# Design review: an antibody Fv against Ruminobacter aspartate dehydrogenase

Target, aspartate dehydrogenase from Ruminobacter: MGLFDSLFARRRIKQTPYDPKIEEPVLRIGICTGEKVAGFSNLRNGHFREVMLITSDKELDEFCRRYDVDRKSIKEITAG

Starting Fv, numbered sequentially along each chain: VH: EVQLQQSGPELVKPGASVKVSCKASGYISSGDLIYWVKQNHGESLEWIAYIITGNGRTFYNQKFQGKATVTLDKSSSTAFMHLNSLTSEDSAVYYCARYSKRFDFWGQGTLVTVSA VL: QAVVTQESALTTSPGETVTLTCRSSTGADSDDQIFNWVQEKPDHLFSGLIGVNNIRAPGVPARFSGSLTGDKAVLTITGAQTEDEAIYFCALHYGNQEVFGGGTKLTVL

Computed backbone of the complex, before any changes:
Amino acid sequence: MGLFDSLFARRRIKQTPYDPKIEEPVLRIGICTGEKVAGFSNLRNGHFREVMLITSDKELDEFCRRYDVDRKSIKEITAG
Amino acid sequence: EVQLQQSGPELVKPGASVKVSCKASGYISSGDLIYWVKQNHGESLEWIAYIITGNGRTFYNQKFQGKATVTLDKSSSTAFMHLNSLTSEDSAVYYCARYSKRFDFWGQGTLVTVSA
Amino acid sequence: QAVVTQESALTTSPGETVTLTCRSSTGADSDDQIFNWVQEKPDHLFSGLIGVNNIRAPGVPARFSGSLTGDKAVLTITGAQTEDEAIYFCALHYGNQEVFGGGTKLTVL
Repeated sequence: MGLFDSLFARRRIKQTPYDPKIEEPVLRIGICTGEKVAGFSNLRNGHFREVMLITSDKELDEFCRRYDVDRKSIKEITAG
Repeated sequence: EVQLQQSGPELVKPGASVKVSCKASGYISSGDLIYWVKQNHGESLEWIAYIITGNGRTFYNQKFQGKATVTLDKSSSTAFMHLNSLTSEDSAVYYCARYSKRFDFWGQGTLVTVSA
Repeated sequence: QAVVTQESALTTSPGETVTLTCRSSTGADSDDQIFNWVQEKPDHLFSGLIGVNNIRAPGVPARFSGSLTGDKAVLTITGAQTEDEAIYFCALHYGNQEVFGGGTKLTVL
């Protein structure tokens, strides 16, 4: 891949940001299955909106990049 | 315990720029926000912007877009607010504050006076 | 643009329970609005009081509590003290914007 090709490929990934005042990023881990779902919990009522199934670290990085999430801020929760 | 120390007062001419600093001491979580607020004539408060300390993502009051630019230097735990093209209407006291699901710690304020 | 309305002034006495109100003009559901309470004491000494889910800021006495009803946030001081004399600002977050109320001056006599 040439230098000019890499420059054109460096367009910004579209971001779908969340509102950090309304919700917080959460990784939900199923009790029985171990299935990981990334999403956001509403800070007022605790409602979890599912966004992305996570099957690898690469997919978790993609979630963070797409939604402009700081990976270190993600809370892990378990649910049945 | 977190403390926020702001830079000292600024006396500047119309058209100039000013950069206010807000240095945090103590532990700041990556999910915390640093707010910038303007107090007009010791009375009303206006929100300017906030920045997420972990990744530097910013949110602006639409009224201040183009006027204010906020940044974060993570290595020094210091947030900055740059105000450009100053007019007398920008004369105010400017505060930074930490927000973690509630406001908790506020800086002491930075007086900016724009005088011909 | 959203507007936040607060009482301009209230007077109470030590030991009394006083309520301060903060009403938004948005008409939005309470789950889409965040209210915060901030105290300004003389010489522009700002402190946070109440945040999301009525969480008190560190060091805030238990006599301060918050509640929500529809488009109204309420700050309650149960057993007001003379040191509670201050200006109380409400901040509304809605639609990725923040708006402060005009502040309520609380006098404790």

All structures and binding effects described here were predicted by computer, and none was measured.

## Heavy CDR2 and target D68 to D70

Round 1 tried heavy G54V, which was predicted to hurt binding. Glycine and valine alike only grazed target D70. Elsewhere, light I34 and V52 stopped packing against target R44 and L43, although other contacts formed. The loop may have accommodated a branched side chain poorly, and the starting design remained the running best.

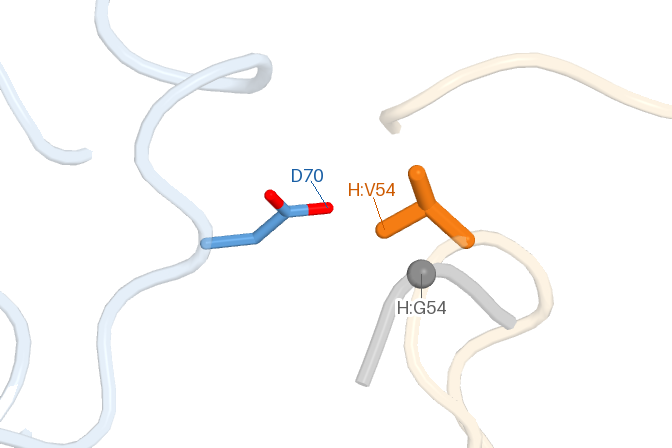
Heavy G54V beside target D70, with the old side chain in gray, the new one in orange and the target in blue. Each close-up shows one of several predicted models, with close polar atoms joined by dashes; only those that persist from model to model count as bonds in the text.

In round 2, heavy N55T helped predicted binding and was carried forward. Asparagine had hydrogen-bonded to the backbone of target D68, whereas threonine rested against target D70. Light D31 also gained packing with target N45. Threonine's compact, branched shape may have fitted this surface well enough to outweigh the lost hydrogen bond.

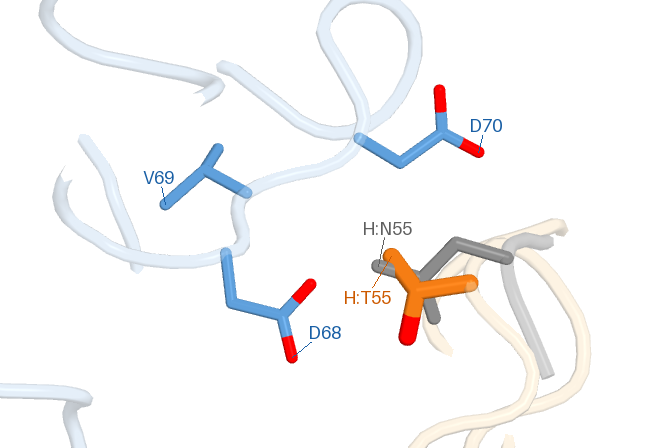
Heavy N55T with target D68, V69 and D70.

The computed verdict on round 3, heavy T55S with light D32G, was reduced binding. Serine only brushed target D68 and D70, and the light-chain glycine gave up most of the aspartate's contact with target I22. Both mutations removed packing, so either could have caused the decline. Neither was kept.

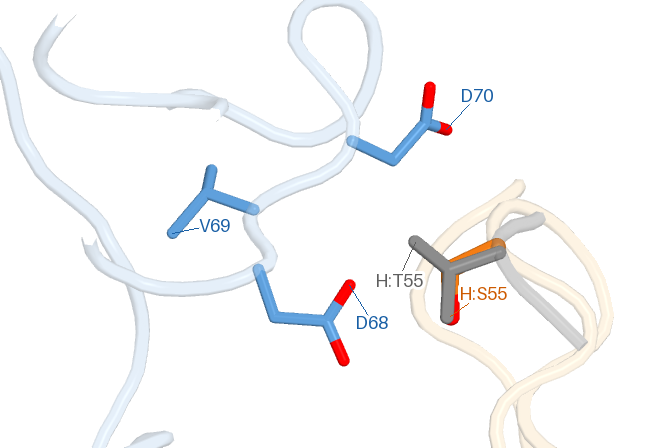
Heavy T55S with target D68, V69 and D70.

## The CDR3 and CDR1 loops around target K21

With light E98Y in round 4, predicted binding weakened sharply. The glutamate had formed a salt bridge with target K21, a lysine otherwise surrounded largely by aromatic and hydrophobic side chains. The variant could not be placed reliably on the target, so its contacts were unknown. Leaving that lysine without a countercharge was a plausible cause.

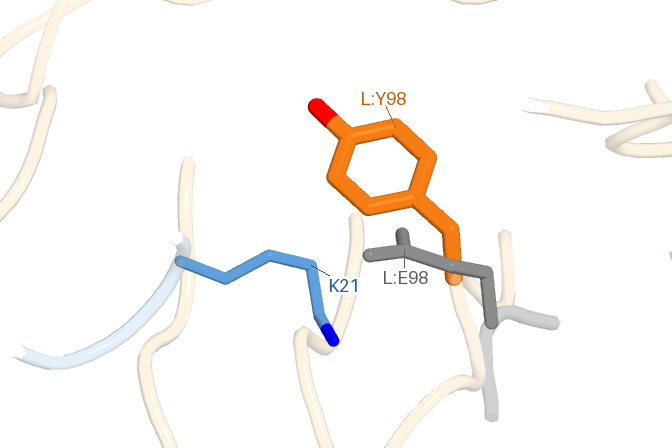
Light E98Y with target K21.

Round 5 looked at light I34V/N96F, and the predicted call was essentially no change. Valine lost the isoleucine's packing against target I22 and R44, while phenylalanine lay against target Y18 and D19, where asparagine had hardly reached D19. The extra aromatic contact brought no net benefit in this pair, and the running best stood.

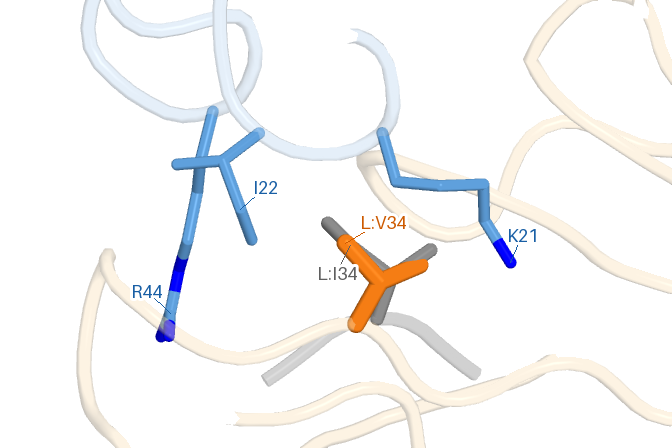
Light I34V with target K21, I22 and R44.

Round 6 brought heavy G31T/K101S, which badly hurt modelled binding. Heavy G31 had only skimmed target S73, but heavy K101 had formed a salt bridge with target E24. Neither replacement held a steady target contact. The lost charge pair was the likelier explanation, although the mutations were not tested separately.

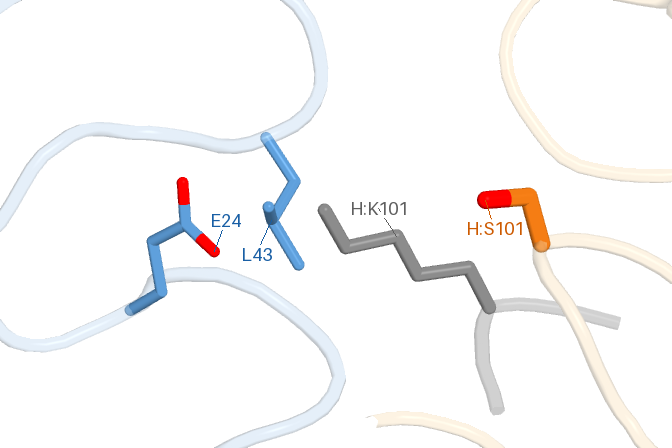
Heavy K101S with target E24 and L43.

In round 7, light G95H/E98D helped predicted binding, and both mutations joined the running best. Aspartate kept the salt bridge to target K21 with a shorter side chain, while light position 95 made no lasting target contact as glycine or histidine. A better-placed charge or a stiffer loop might have contributed, but the contacts did not explain the gain.

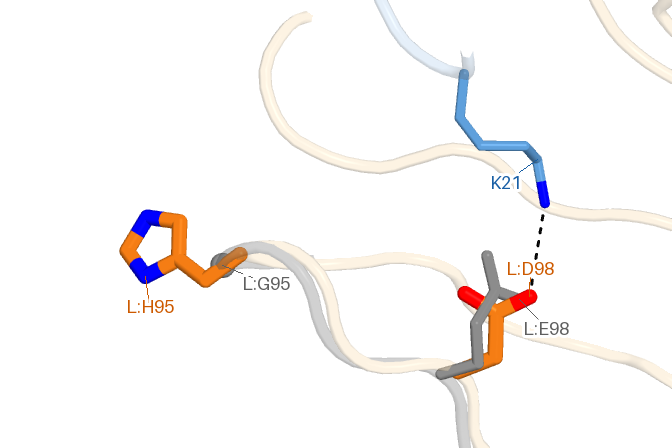
Light G95H/E98D with target K21.

## The CDR1 loops and heavy CDR2, from target R44 to P20

The predicted verdict on round 8, light I34V alone, was about the same binding. Isoleucine had packed against target I22 and R44, whereas the shorter valine just grazed them and target K21. Light D31 gained a backbone hydrogen bond with target N42. The lost packing seemed either dispensable or compensated, and the mutation was not adopted in this round.

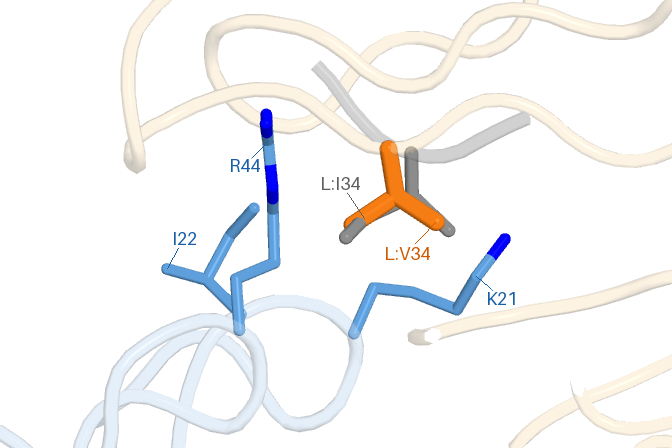
Light I34V with target K21, I22 and R44.

With heavy S30A and light S30A in round 9, computed binding held steady. The heavy alanine stayed against target D70 and exchanged a hydrogen bond to the target S73 backbone for packing with target K72. Light position 30 lost its backbone hydrogen bond with target R44. Neither serine appeared essential, though the running best retained both.

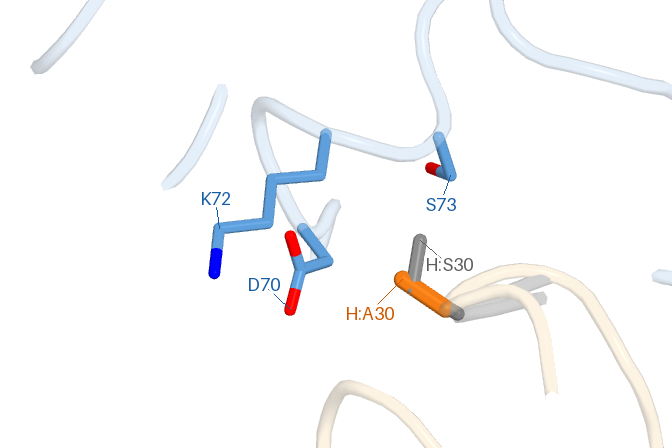
Heavy S30A with target D70, K72 and S73.

Round 10 examined heavy I52L with light I34V, and the predicted call was enhanced binding. Both were carried forward. Leucine sat against target P20 as isoleucine had, and the light valine again gave up packing with target I22 and R44. Light D31, V52 and N53 gained contacts with target N42 or R44, while heavy T55 and R57 lost packing with target D68.

Since light I34V alone had been neutral on the same background, the gain appeared to need the leucine, either by itself or together with the valine. Its different branching may have suited the proline ring better.

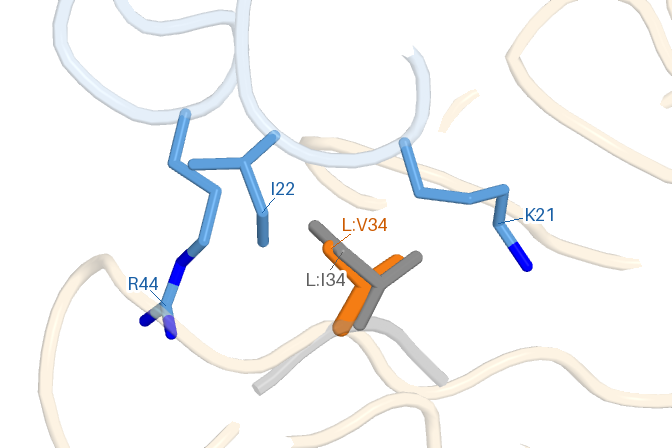
Light I34V with target K21, I22 and R44.

## The heavy-chain surface facing target P17 to K21

Round 11 turned to heavy Y35A, which left predicted binding about the same. Tyrosine had hydrogen-bonded to target K21, and alanine made no consistent target contact. The lysine's other partners, including light D98, may have been sufficient. The running best kept the tyrosine.

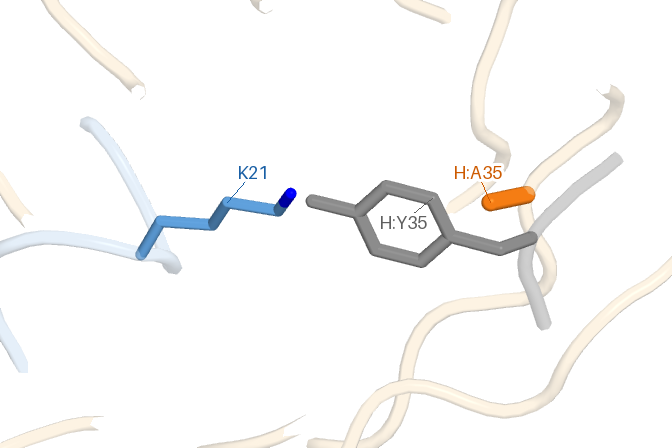
Heavy Y35A with target K21.

In round 12, heavy L33V/R57Y greatly hindered modelled binding. Valine lost the leucine's packing against target P20 and K21. Tyrosine contacted target P17 and D68 but lacked the arginine's hydrogen bond to the target Y18 backbone. Shorter hydrophobic reach, the missing bond or the loss of positive charge near target D68 could each have mattered.

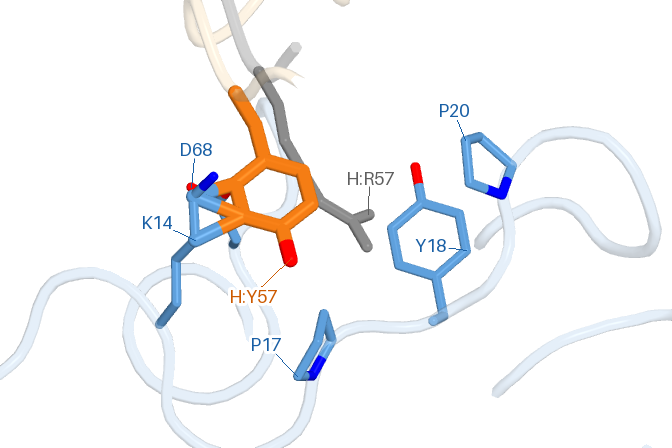
Heavy R57Y with target K14, P17, Y18, P20 and D68.

The computed verdict on round 13, heavy Y50K/R57Y, was greatly reduced binding. Heavy Y50 had lain against target K21, and heavy R57 had engaged target P17 and Y18. No dependable bound arrangement emerged for the variant. A new lysine beside target K21 could have been repulsive, but heavy R57Y, shared with the previous round, was also a suspect.

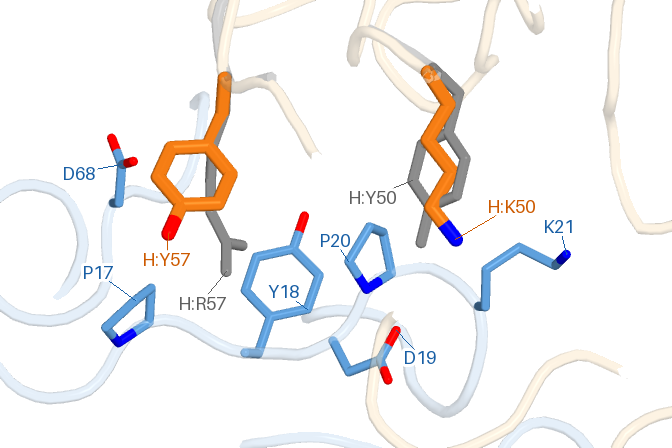
Heavy Y50K/R57Y laid onto the earlier design's pose, with target P17 to K21 and D68.

## Loops facing target D70, K21 and R44

With heavy G54H/Y99F in round 14, predicted binding fell steeply. Histidine packed against target D70, which glycine had scarcely touched, while heavy T55 lost its own packing there. Phenylalanine still lay against target K21 but lacked the tyrosine's hydroxyl, and heavy Y50 and K101 lost packing with target K21 and L43. A disturbed CDR2 loop was one possible cause and the missing hydroxyl another.

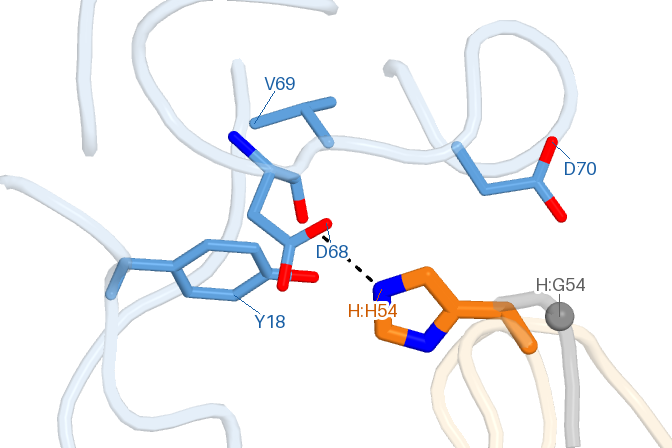
Heavy G54H with target Y18, D68, V69 and D70.

Round 15 looked at heavy L33Y with light D29E, and the predicted call was much weaker binding. Tyrosine preserved the packing against target P20 and K21 and added a hydrogen bond to the P20 backbone. However, the longer glutamate lost light D29's salt bridge with target R44, and light S30's backbone bond to that arginine also disappeared. The charge pair may have depended on side-chain length, or the tyrosine may have been too bulky.

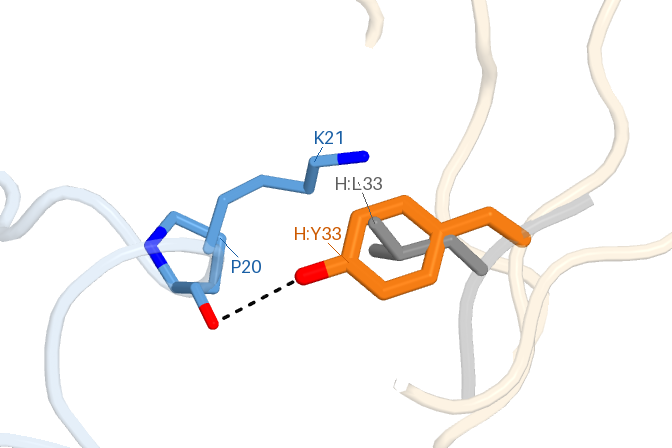
Heavy L33Y with target P20 and K21.

Round 16 tried heavy Y35F/G54R, which was predicted to hurt binding and was not kept. Phenylalanine replaced the hydrogen bond to target K21 with packing. Arginine turned glycine's glancing contact with target D70 into packing and a salt bridge, and heavy R57 gained a bridge to target D68. Meanwhile, heavy K101 lost its bridge to target E24 and its packing with target L43, losses that may have outweighed the new charge pairs.

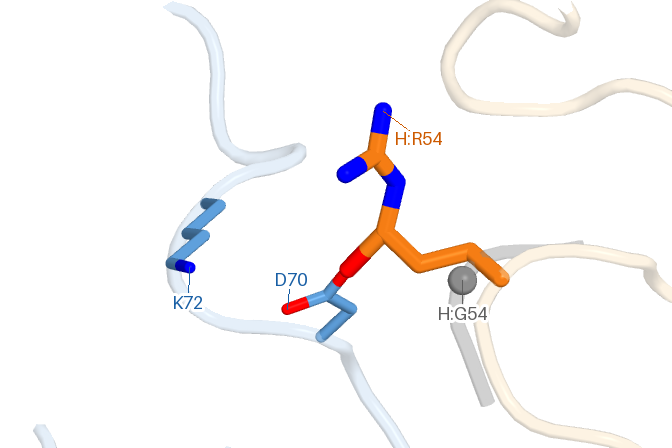
Heavy G54R with target D70 and K72.

## The whole interface

The overall best design came from round 10 and carried heavy I52L/N55T and light I34V/G95H/E98D. It was predicted to bind far better than the starting Fv, with a confidently modelled interface.

Final Fv: VH: EVQLQQSGPELVKPGASVKVSCKASGYISSGDLIYWVKQNHGESLEWIAYILTGTGRTFYNQKFQGKATVTLDKSSSTAFMHLNSLTSEDSAVYYCARYSKRFDFWGQGTLVTVSA VL: QAVVTQESALTTSPGETVTLTCRSSTGADSDDQVFNWVQEKPDHLFSGLIGVNNIRAPGVPARFSGSLTGDKAVLTITGAQTEDEAIYFCALHYHNQDVFGGGTKLTVL

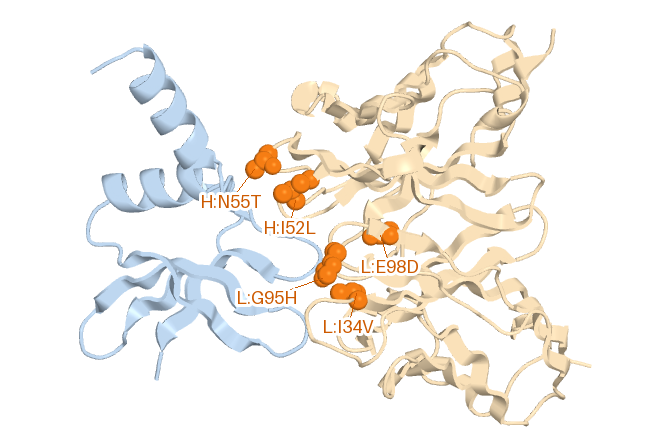
The final complex, with the target in pale blue, the binder in pale orange and the side chains that differ from the start as orange spheres.

The predictions favored a binder that enclosed target P20 and K21. Heavy L33, L52 and F59 supplied hydrophobic surface for the proline. Heavy Y50, heavy Y99 and light H93 set rings against the lysine, and an acid at light 98 supplied its countercharge. Around that center, the favored design used threonine at heavy 55 against target D70, arginine at heavy 57 for the target Y18 backbone, and lysine at heavy 101 for target E24. Light D29 paired with target R44, while light S30, D31, Q33 and N53 hydrogen-bonded along target N42 to N45, largely through backbone groups.

Smaller side chains were tolerated at heavy 35, light 34 and position 30 of both chains. The predictions argued against tyrosine at light 98 and against replacing heavy G54, since every variant that did so fared worse. Variants that altered heavy L33, Y50, R57, Y99 or K101, or light D29, also did poorly, as did trimming heavy T55 and light D32, although that evidence came only from paired mutations. Added contacts did not reliably improve predicted binding, particularly when an existing salt bridge was lost along the way.